The patch of target that this binder covers is mostly greasy: a helical stretch near the end of the chain and the neighbouring loops offer leucine, valine, isoleucine, alanine and proline side chains. Lysines, acidic residues and a few hydroxyl-bearing side chains are set among them. The target is an allergen Pet c 1-like protein from Syzygium oleosum, and the binder is a nanobody, a single antibody domain that makes contact mainly through three loops, CDR1, CDR2 and CDR3. Everything reported here, structures and binding effects alike, is computed; nothing has been measured.

Target sequence: MAQLVKAENRSKDQLVWVVELQSSAEKVYDFYKKKCYEFPKIMPLVLLKVELVSGERNCVGSVRRWTFVDDKCGSLKDTVEAINDEEKSITWALLDGEVLKKLYKSLKVEYQFTAKDKGCTATVTLTFEKKGDGFPEPAKCGEVIKSMLLAVDAYLLTH

Starting nanobody: QVQLQESGGGLVQAGGSLRLSCAASGTIFSILDAGWYRQAPGKEREFVATIMLGDLTFYADSVKGRFTISRDNAKNTVYLQMNSLKPEDTAVYYCAVDLILLGRRPPLELYWGQGTQVTVSS

Here is the predicted structure of the unmutated complex.
Amino acid sequence: MAQLVKAENRSKDQLVWVVELQSSAEKVYDFYKKKCYEFPKIMPLVLLKVELVSGERNCVGSVRRWTFVDDKCGSLKDTVEAINDEEKSITWALLDGEVLKKLYKSLKVEYQFTAKDKGCTATVTLTFEKKGDGFPEPAKCGEVIKSMLLAVDAYLLTH
Amino acid sequence: QVQLQESGGGLVQAGGSLRLSCAASGTIFSILDAGWYRQAPGKEREFVATIMLGDLTFYADSVKGRFTISRDNAKNTVYLQMNSLKPEDTAVYYCAVDLILLGRRPPLELYWGQGTQVTVSS
């Protein structure tokens, strides 16, 4: 029996959420691929706007600015780092924002939507590198992302 | 048609407690995000608390540890439990709910309550 030995000094860690949704994998994936600019309509008490900053809308390399309603949260920028239509996966990489300024050297989120007989499973992987050992894990970021998935699911069930 | 019914306000002595309720009725599929805001005389409306789907909550610094926002999705109702009340909490409190409506286009609409007075005496 062979075992792989991984490097013990990892610079990046992961947190994983598994979220069960009632909407089909196709509908949720399409929303995240093409309709993320509608998030302020779904979450008007949290998000003021999402706008394209550079690149081509809905493509790898597009850069978006997410502006929060709470002025103290400010805004953040991310980019679409990867899209895989066959696997229904999308990776967003954070480019700036208070979280990167204060807590993390890097933060990425990968969404993977897996079909079920009814609905789908969303697997959300946060990959991050802390600025140091004393900094917290991004569990709150994951909880926000989970809430966004649930809001999208509820929205899609009426459409 | 959709209606919001706020209740639970009133006059209370400092240190006391009140529980505000905001019940949404009508052809509602779901409440998405909900929150409480307040406006004291001569001041602008200010944020108090928000609850998202999945029960993630956020609070203004002035109320942390004293106020608790919660929701009952089966009743389409949002609550604000206010403990250790102070005269500074005196205000009209408004609920705000983001709703998905059945059979409507657009299906999303943000609704504000009419407000309920909370008066905290010293």
């Amino acid at each position: 029996m062979a075992q792989l030995v991984k490097a013990e000094n990892r610079s990046k860690d992961q947190l994983v959420w598994v979220v069960e949704l009632q909407s089909s994998a196709e509908k949720v994936y399409d929303f995240y691929k093409k309709k993320c600019y509608e998030f302020p309509k779904i979450m008007p008490l949290v998000l003021l706007k999402v706008e394209l900053v550079s690149g081509e809308r809905n493509c790898v390399g597009s850069v978006r600015r997410w502006t929060f309603v709470d002025d103290k949260c400010g805004s953040l920028k991310d980019t679409v780092e990867a899209i895989n239509d066959e696997e229904k996966s999308i990776t967003w990489a954070l480019l700036d924002g208070e979280v990167l300024k204060k807590l993390y050297k890097s933060l990425k989120v990968e969404y993977q939507f897996t079909a079920k007989d009814k609905g789908c499973t969303a697997t959300v992987t946060l990959t991050f590198e802390k600025k140091g050992d004393g900094f917290p894990e991004p569990a709150k970021c994951g909880e926000v992302i989970k809430s966004m998935l649930l809001a999208v699911d509820a929205y899609l069930l009426t459409h | 048609q959709v209606q919001l019914q706020e209740s639970g306000g009133g006059l209370v002595q400092a240190g006391g407690s009140l529980r505000l309720s905001c019940a949404a009725s009508g052809t509602i599929f779901s409440i998405l995000d909900a929150g409480w805001y307040r406006q004291a005389p001569g001041k602008e409306r200010e944020f108090v608390a928000t609850i998202m789907l999945g029960d993630l909550t956020f609070y203004a610094d002035s109320v942390k540890g004293r106020f608790t926002i919660s929701r009952d999705n089966a009743k389409n109702t949002v609550y604000l439990q206010m403990n250790s009340l102070k005269p500074e909490d005196t205000a009209v409190y408004y609920c705000a709910v983001d709703l998905i409506l059945l059979g409507r286009r657009p299906p999303l609409e943000l609704y504000w309550g009419q407000g309920t007075q909370v008066t905290v005496s010293s």

Residues are numbered sequentially along each chain as shown, not by an antibody scheme.

In the starting model, CDR2 lies along the target's helix: Met52 touches Val46 and Ser147, Leu53 sits on Leu150 and Ala151 while its backbone hydrogen-bonds to Ser147, Leu56 meets Glu143 and Val144, and Phe58 covers Val144. CDR3 supplies Ile100 against Ala154 and Thr158, Leu108 against Ile42 and Tyr155, and Asp98 against Pro44. Target Leu45 is shared by binder residues Asp33, Tyr37, Ala96 and Leu110. This is the first best design so far.

## Mutant 1: p.Asp33Leu

The mutation is in CDR1, where Asp33 rests against target Leu45. It swaps a negatively charged side chain for a greasy one of similar size, beside a greasy neighbour.

The mutant underperforms the starting design in silico, by a plain margin, and is not carried forward. The model gives Leu33 no dependable placement, so its contacts cannot be read. Matching grease to grease is evidently not enough here, and the contacts do not show why.

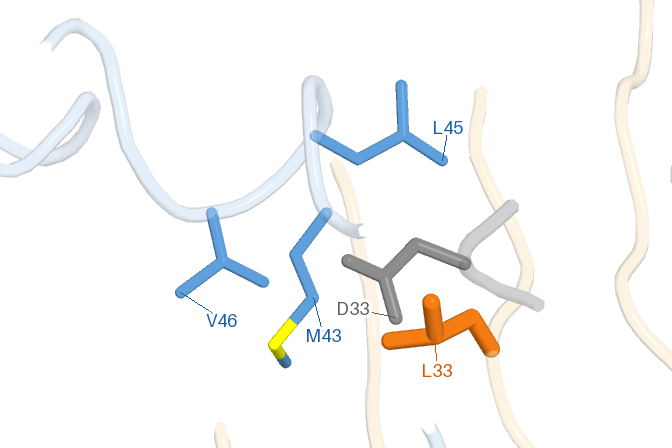
Close-up of p.Asp33Leu with target residues Met43, Leu45 and Val46; the old side chain is gray, the new one orange and the target's residues blue. Each close-up shows one of several predicted models, with close polar atoms joined by dashes; the text follows the consensus of the predictions, so the two can differ.

## Mutant 2: p.Ile100Leu

Ile100, in CDR3, packs against target Ala154 and Thr158. The mutation keeps the side chain greasy and the same size, and changes only where it branches.

This is a large predicted gain, and p.Ile100Leu enters the best design so far. Leu100 still meets Ala154 and Thr158 and now also reaches Tyr155. The likely reason is that the differently branched chain spreads its greasy surface over more of the helix.

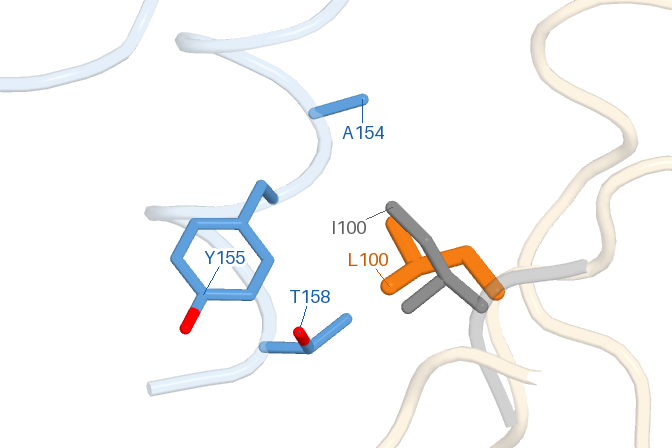
Close-up of p.Ile100Leu with target residues Ala154, Tyr155 and Thr158.

## Mutant 3: p.Gly54Asp and p.Asp98Phe

Two loops change together. In CDR2, Gly54 only grazes target Leu150, and the mutation gives it a charged side chain. In CDR3, Asp98 lies against Pro44, and the mutation trades its charge for a large aromatic ring.

The pair is expected to hurt binding badly, so the best design so far stands. Neither new side chain is placed reliably, and this mutant alone cannot say which mutation does the damage.

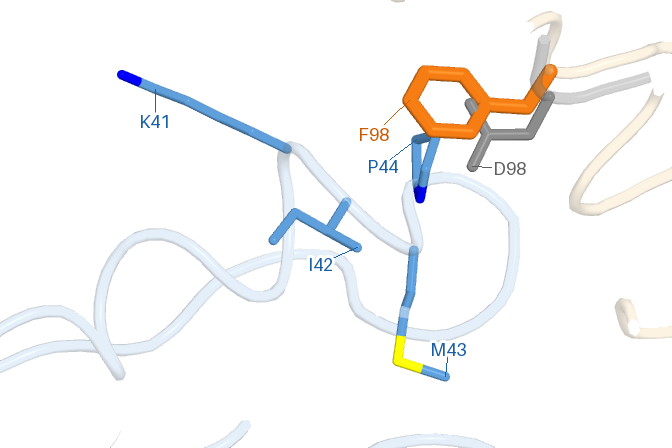
Close-up of p.Asp98Phe with target residues Lys41, Ile42, Met43 and Pro44.

## Mutant 4: p.Phe29Leu, p.Leu32Ile and p.Phe58Tyr

In CDR1, Phe29 packs on target Leu157 and Thr158, while Leu32 lightly touches Ile42, Ala151 and Ala154. In CDR2, Phe58 now lies along Lys140. The mutations remove one aromatic ring, move a branch point, and add a hydroxyl to another ring.

A large predicted loss follows, and none of the three is kept. The model offers no trustworthy position for the new side chains. All three mutations are conservative on paper, but the blame cannot be divided among them.

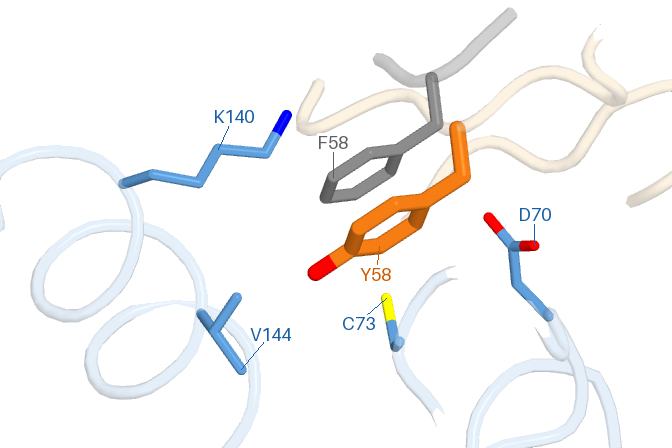
Close-up of p.Phe58Tyr with target residues Asp70, Cys73, Lys140 and Val144.

## Mutant 5: p.Phe58Leu

Here position 58 changes alone. Phe58 still packs on target Lys140, and the mutation replaces its flat ring with a smaller, still greasy side chain.

In silico the mutant falls far below the best design so far, which stays as it is. Leu58 holds no lasting contact with the target, although Leu53 picks up Ala151. The probable cause is size: leucine is too small to replace the aromatic ring at this spot.

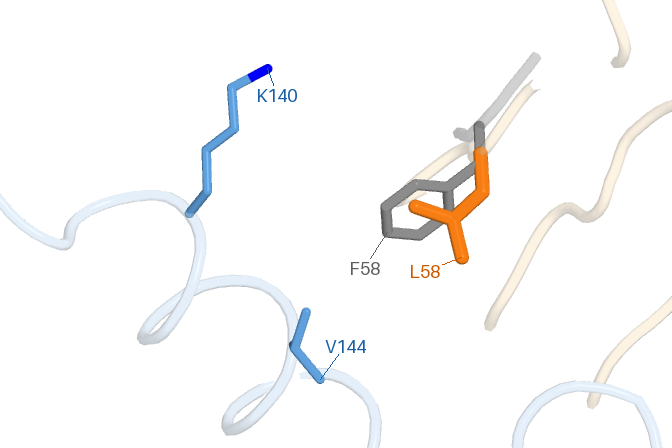
Close-up of p.Phe58Leu with target residues Lys140 and Val144.

## Mutant 6: p.Leu53Pro and p.Leu110Ser

Leu53, in CDR2, packs on target Leu150, and its backbone hydrogen-bonds to Ser147. Leu110, in CDR3, packs on Pro44 and Leu45. One mutation brings in a rigid proline; the other puts a small polar side chain among greasy neighbours.

Together they are expected to hurt binding severely, and neither is carried forward. The new contacts cannot be read with any trust. Proline lacks the backbone hydrogen that most residues can offer to a hydrogen bond, and serine gives up greasy surface, so either change could contribute; the pair does not separate them.

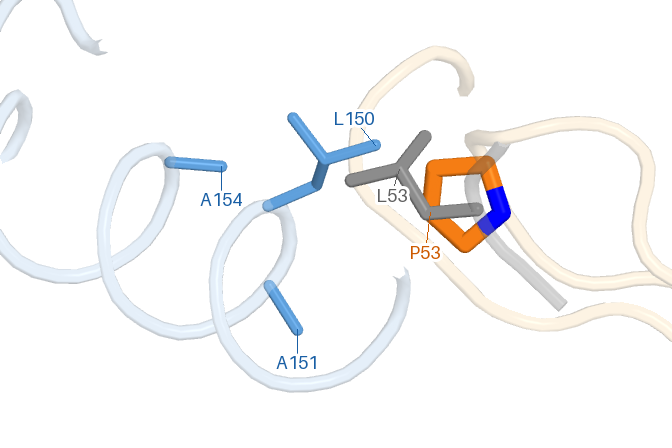
Close-up of p.Leu53Pro, laid onto the earlier design's pose, with target residues Leu150, Ala151 and Ala154.

## Mutant 7: p.Gly54Asp and p.Leu56Phe

Both mutations are in CDR2. Gly54 still just brushes target Leu150. Leu56 packs on Lys140, Glu143 and Val144, and phenylalanine would offer that group a broader, aromatic surface.

The double mutant is a large predicted loss against the best design so far, which is unchanged. Neither side chain settles in a reliable position. Asp54 would bring negative charge to a stretch that already holds the target's Glu143, which may count against it, but the contribution of each mutation remains unknown.

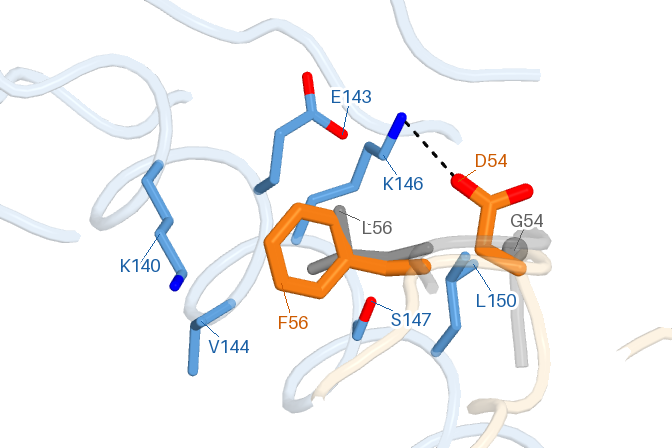
Close-up of p.Leu56Phe and p.Gly54Asp with target residues Lys140, Glu143, Val144, Lys146, Ser147 and Leu150.

## Mutant 8: p.Leu53Ile, p.Gly54Pro and p.Phe58Tyr

Three CDR2 positions change at once. Leu53 packs on target Leu150 and hydrogen-bonds through its backbone to Ser147, Gly54 skims Leu150, and Phe58 covers Lys140.

The triple mutant underperforms by a wide margin and is dropped. Ile53 keeps the backbone hydrogen bond and Leu150 and adds Ala151; Pro54 packs on Leu150. Tyr58, however, has no stable target contact, and Leu108 in CDR3 loses Lys41. The empty place at position 58 echoes p.Phe58Leu and may be part of the trouble, though three mutations together prove no single cause.

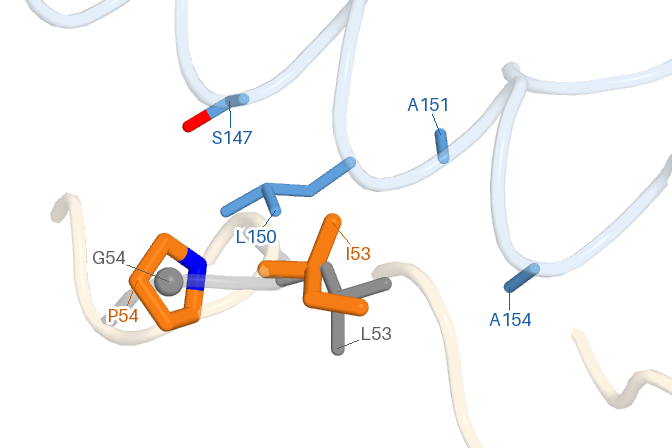
Close-up of p.Leu53Ile and p.Gly54Pro with target residues Ser147, Leu150, Ala151 and Ala154.

## Mutant 9: p.Asp98Phe

This CDR3 mutation, seen earlier beside p.Gly54Asp, is now alone. Asp98 packs on target Pro44, and a phenylalanine could cover more of the surface around it.

It does cover more, yet the predicted loss is large and Asp98 stays. Phe98 packs on Lys41, Ile42 and Pro44, and Leu53 gains Ala151. More contact does not mean better predicted binding. A plausible reason is that the mutation gives up a negative charge in a neighbourhood that includes the positively charged Lys41.

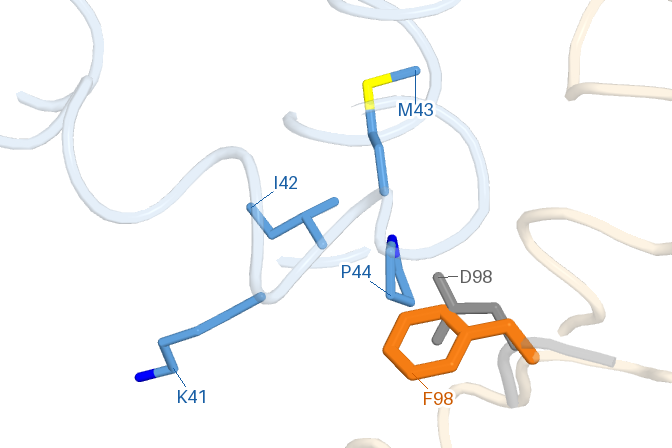
Close-up of p.Asp98Phe with target residues Lys41, Ile42, Met43 and Pro44.

## Mutant 10: p.Leu53Ile and p.Leu56Phe

Two CDR2 mutations return in a new pairing. Leu53 packs on target Leu150, with its backbone hydrogen-bonded to Ser147; Leu56 packs on Lys140, Glu143 and Val144.

This pair outperforms the best design so far in silico by a plain margin, and both mutations are carried forward. Ile53 packs on Ser147, Leu150 and Ala151, while the backbone hydrogen bond to Ser147 passes to Gly54. Phe56 keeps all three of Leu56's partners. Met52 gains Val144, and Phe58 exchanges Lys140 for Val46. The extra greasy contact across CDR2 probably helps, but the gain belongs to the pair.

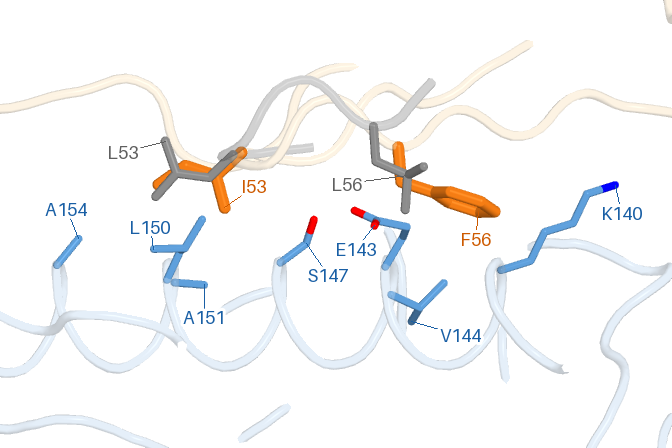
Close-up of p.Leu56Phe and p.Leu53Ile with target residues Lys140, Glu143, Val144, Ser147, Leu150, Ala151 and Ala154.

## Mutant 11: p.Ile28Thr, p.Ser30Arg and p.Gly54Asp

In CDR1, Ile28 has no steady target contact and Ser30 merely grazes target Ala154. In CDR2, Gly54 hydrogen-bonds to Ser147 through its backbone. The mutations make position 28 more polar, put a positive charge at 30 and a negative one at 54.

The three together bring a plain predicted gain, and all join the best design so far. Thr28 still has no steady contact, and Arg30 only skims Ala154. Asp54 hydrogen-bonds to Ser147 and packs on Ser147 and Leu150, despite lying close to the like-charged Glu143. Some contacts disappear: Phe29 with Thr158, Met52 with Val144, and Ile53 with Ser147. The contacts therefore do not clearly explain the gain, and no single mutation can claim it.

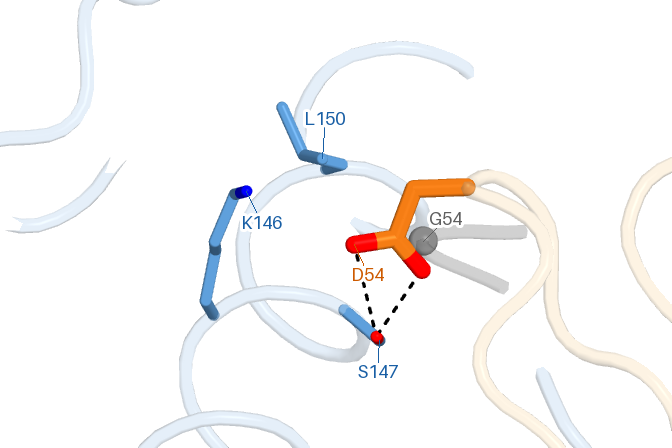
Close-up of p.Gly54Asp with target residues Lys146, Ser147 and Leu150.

## Mutant 12: p.Ile53Trp

Ile53, in CDR2, packs on target Leu150 and Ala151. The mutation replaces it with the bulkiest natural side chain, still largely greasy.

Binding is expected to suffer heavily, and Ile53 remains. Trp53 keeps both partners and even adds Ala154, so lost contact is not the explanation. The likelier one is bulk: the double ring may be too large to fit here without strain.

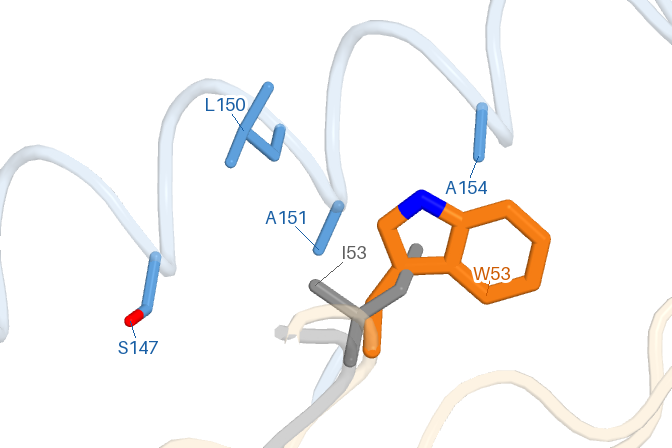
Close-up of p.Ile53Trp with target residues Ser147, Leu150, Ala151 and Ala154.

## Mutant 13: p.Val97Leu

Val97, in CDR3, makes only slight contact with target Leu45. The mutation lengthens a greasy side chain by one carbon.

The prediction is essentially level with the best design so far, which is kept. Leu97 touches Leu45 just as lightly, in line with a position that has little hold on the target.

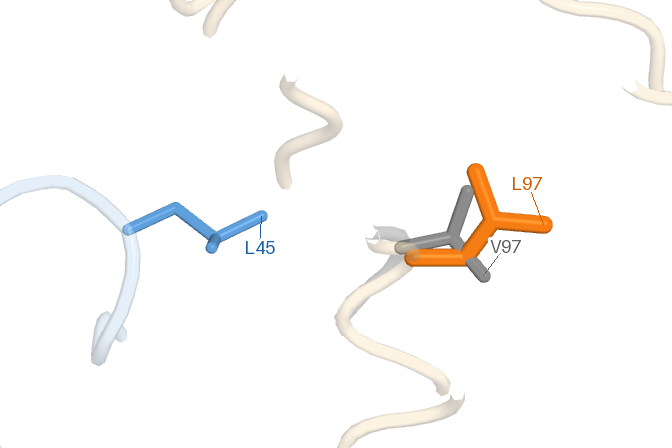
Close-up of p.Val97Leu with target residue Leu45.

## Mutant 14: p.Phe58Asn, p.Gly103Thr and p.Pro107Tyr

Phe58, in CDR2, now packs on target Val46, Val69 and Asp70. In CDR3, Gly103 has no steady target contact, while Pro107 packs on Tyr155 and His159. The mutations bring a small polar side chain, a hydroxyl and a large aromatic ring.

The mutant is a large predicted loss, and none of it is kept. Asn58 hydrogen-bonds to Asp70 but leaves the valines. Thr103 and Tyr107 make no steady contact, although Pro106 gains Thr158. Elsewhere in the binder, Phe47 loses Val69, and Thr50 loses its hydrogen bond to the backbone of Leu45. One new polar contact probably does not repay the lost greasy packing, but the mutations cannot be ranked by harm.

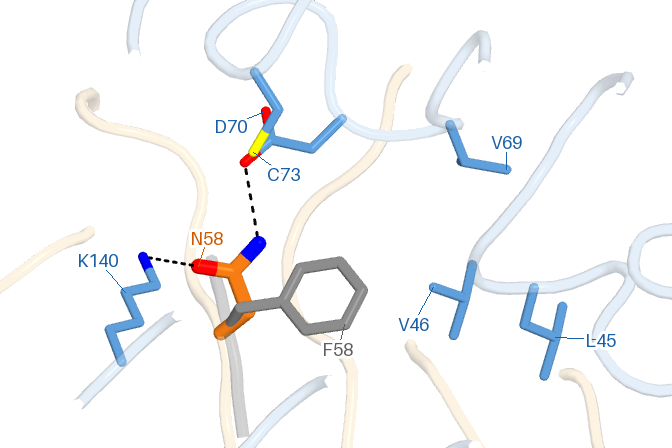
Close-up of p.Phe58Asn with target residues Leu45, Val46, Val69, Asp70, Cys73 and Lys140.

## Mutant 15: p.Phe56Lys and p.Val97Leu

Phe56, in CDR2, packs on target Glu143 and Val144; the mutation offers a positive charge to the acidic Glu143. Val97, in CDR3, again only grazes Leu45.

In silico this pair falls far behind, and the best design so far stands. The new side chains have no reliable placement. Since p.Val97Leu alone changes almost nothing, suspicion falls on p.Phe56Lys, which gives up an aromatic, greasy surface and brings positive charge to a region that also contains Lys140.

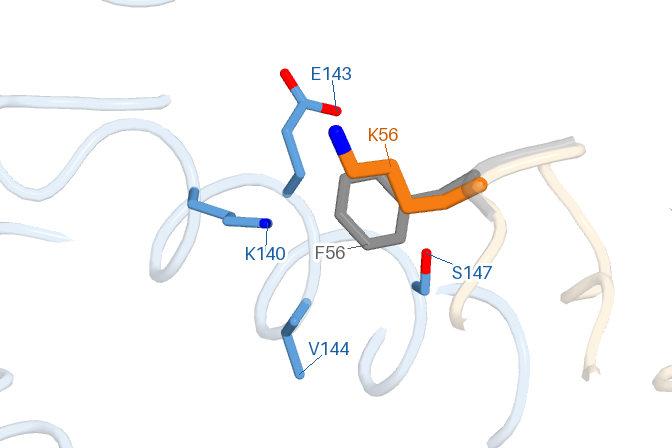
Close-up of p.Phe56Lys with target residues Lys140, Glu143, Val144 and Ser147.

## The best design overall

The best design overall is the one reached with mutant 11. It carries p.Ile28Thr, p.Ser30Arg, p.Leu53Ile, p.Gly54Asp, p.Leu56Phe and p.Ile100Leu, and is predicted to bind far better than the starting nanobody.

Final nanobody: QVQLQESGGGLVQAGGSLRLSCAASGTTFRILDAGWYRQAPGKEREFVATIMIDDFTFYADSVKGRFTISRDNAKNTVYLQMNSLKPEDTAVYYCAVDLLLLGRRPPLELYWGQGTQVTVSS

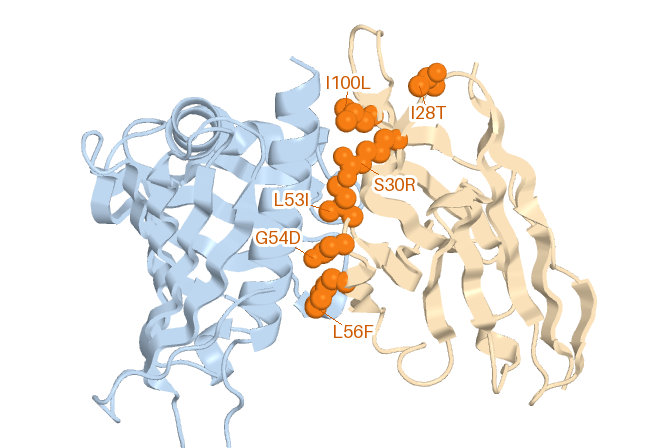
The whole final complex, with the target pale blue, the binder pale orange, and the side chains that differ from the start shown as orange spheres.

## What this target wants from a binder

The predictions favor a greasy, well-fitted CDR2 along the target's helix. Position 58 calls for phenylalanine: leucine alone is costly, and the mutants containing tyrosine or asparagine there also fail, though in company. Position 53 suits a medium-sized greasy side chain, with isoleucine doing well beside Phe56; tryptophan is too much, and proline is suspect. At 56, phenylalanine succeeds with Ile53 but not in the mutant pairing it with Asp54 and Leu53, while lysine looks harmful. Asp54 is likewise dependent on its surroundings: it appears in two failures and in one success, where Ile53 and Phe56 are already present.

In CDR3, leucine at 100 is the clearest single improvement, reaching Ala154, Tyr155 and Thr158. Asp98 is best left acidic near Pro44 and Lys41, even though phenylalanine touches more. Leu108 and Leu110 supply greasy contact to Ile42, Tyr155, Pro44 and Leu45, and Pro107 meets Tyr155 and His159; replacements at 107 and 110 are tried only in failing combinations. Position 97 matters little. In CDR1, Asp33 is worth keeping beside Leu45.

What the predictions warn against is judging a mutation by contact alone. Phe98 and Trp53 both touch more of the target and both fare far worse, so size and charge have to suit the site as well.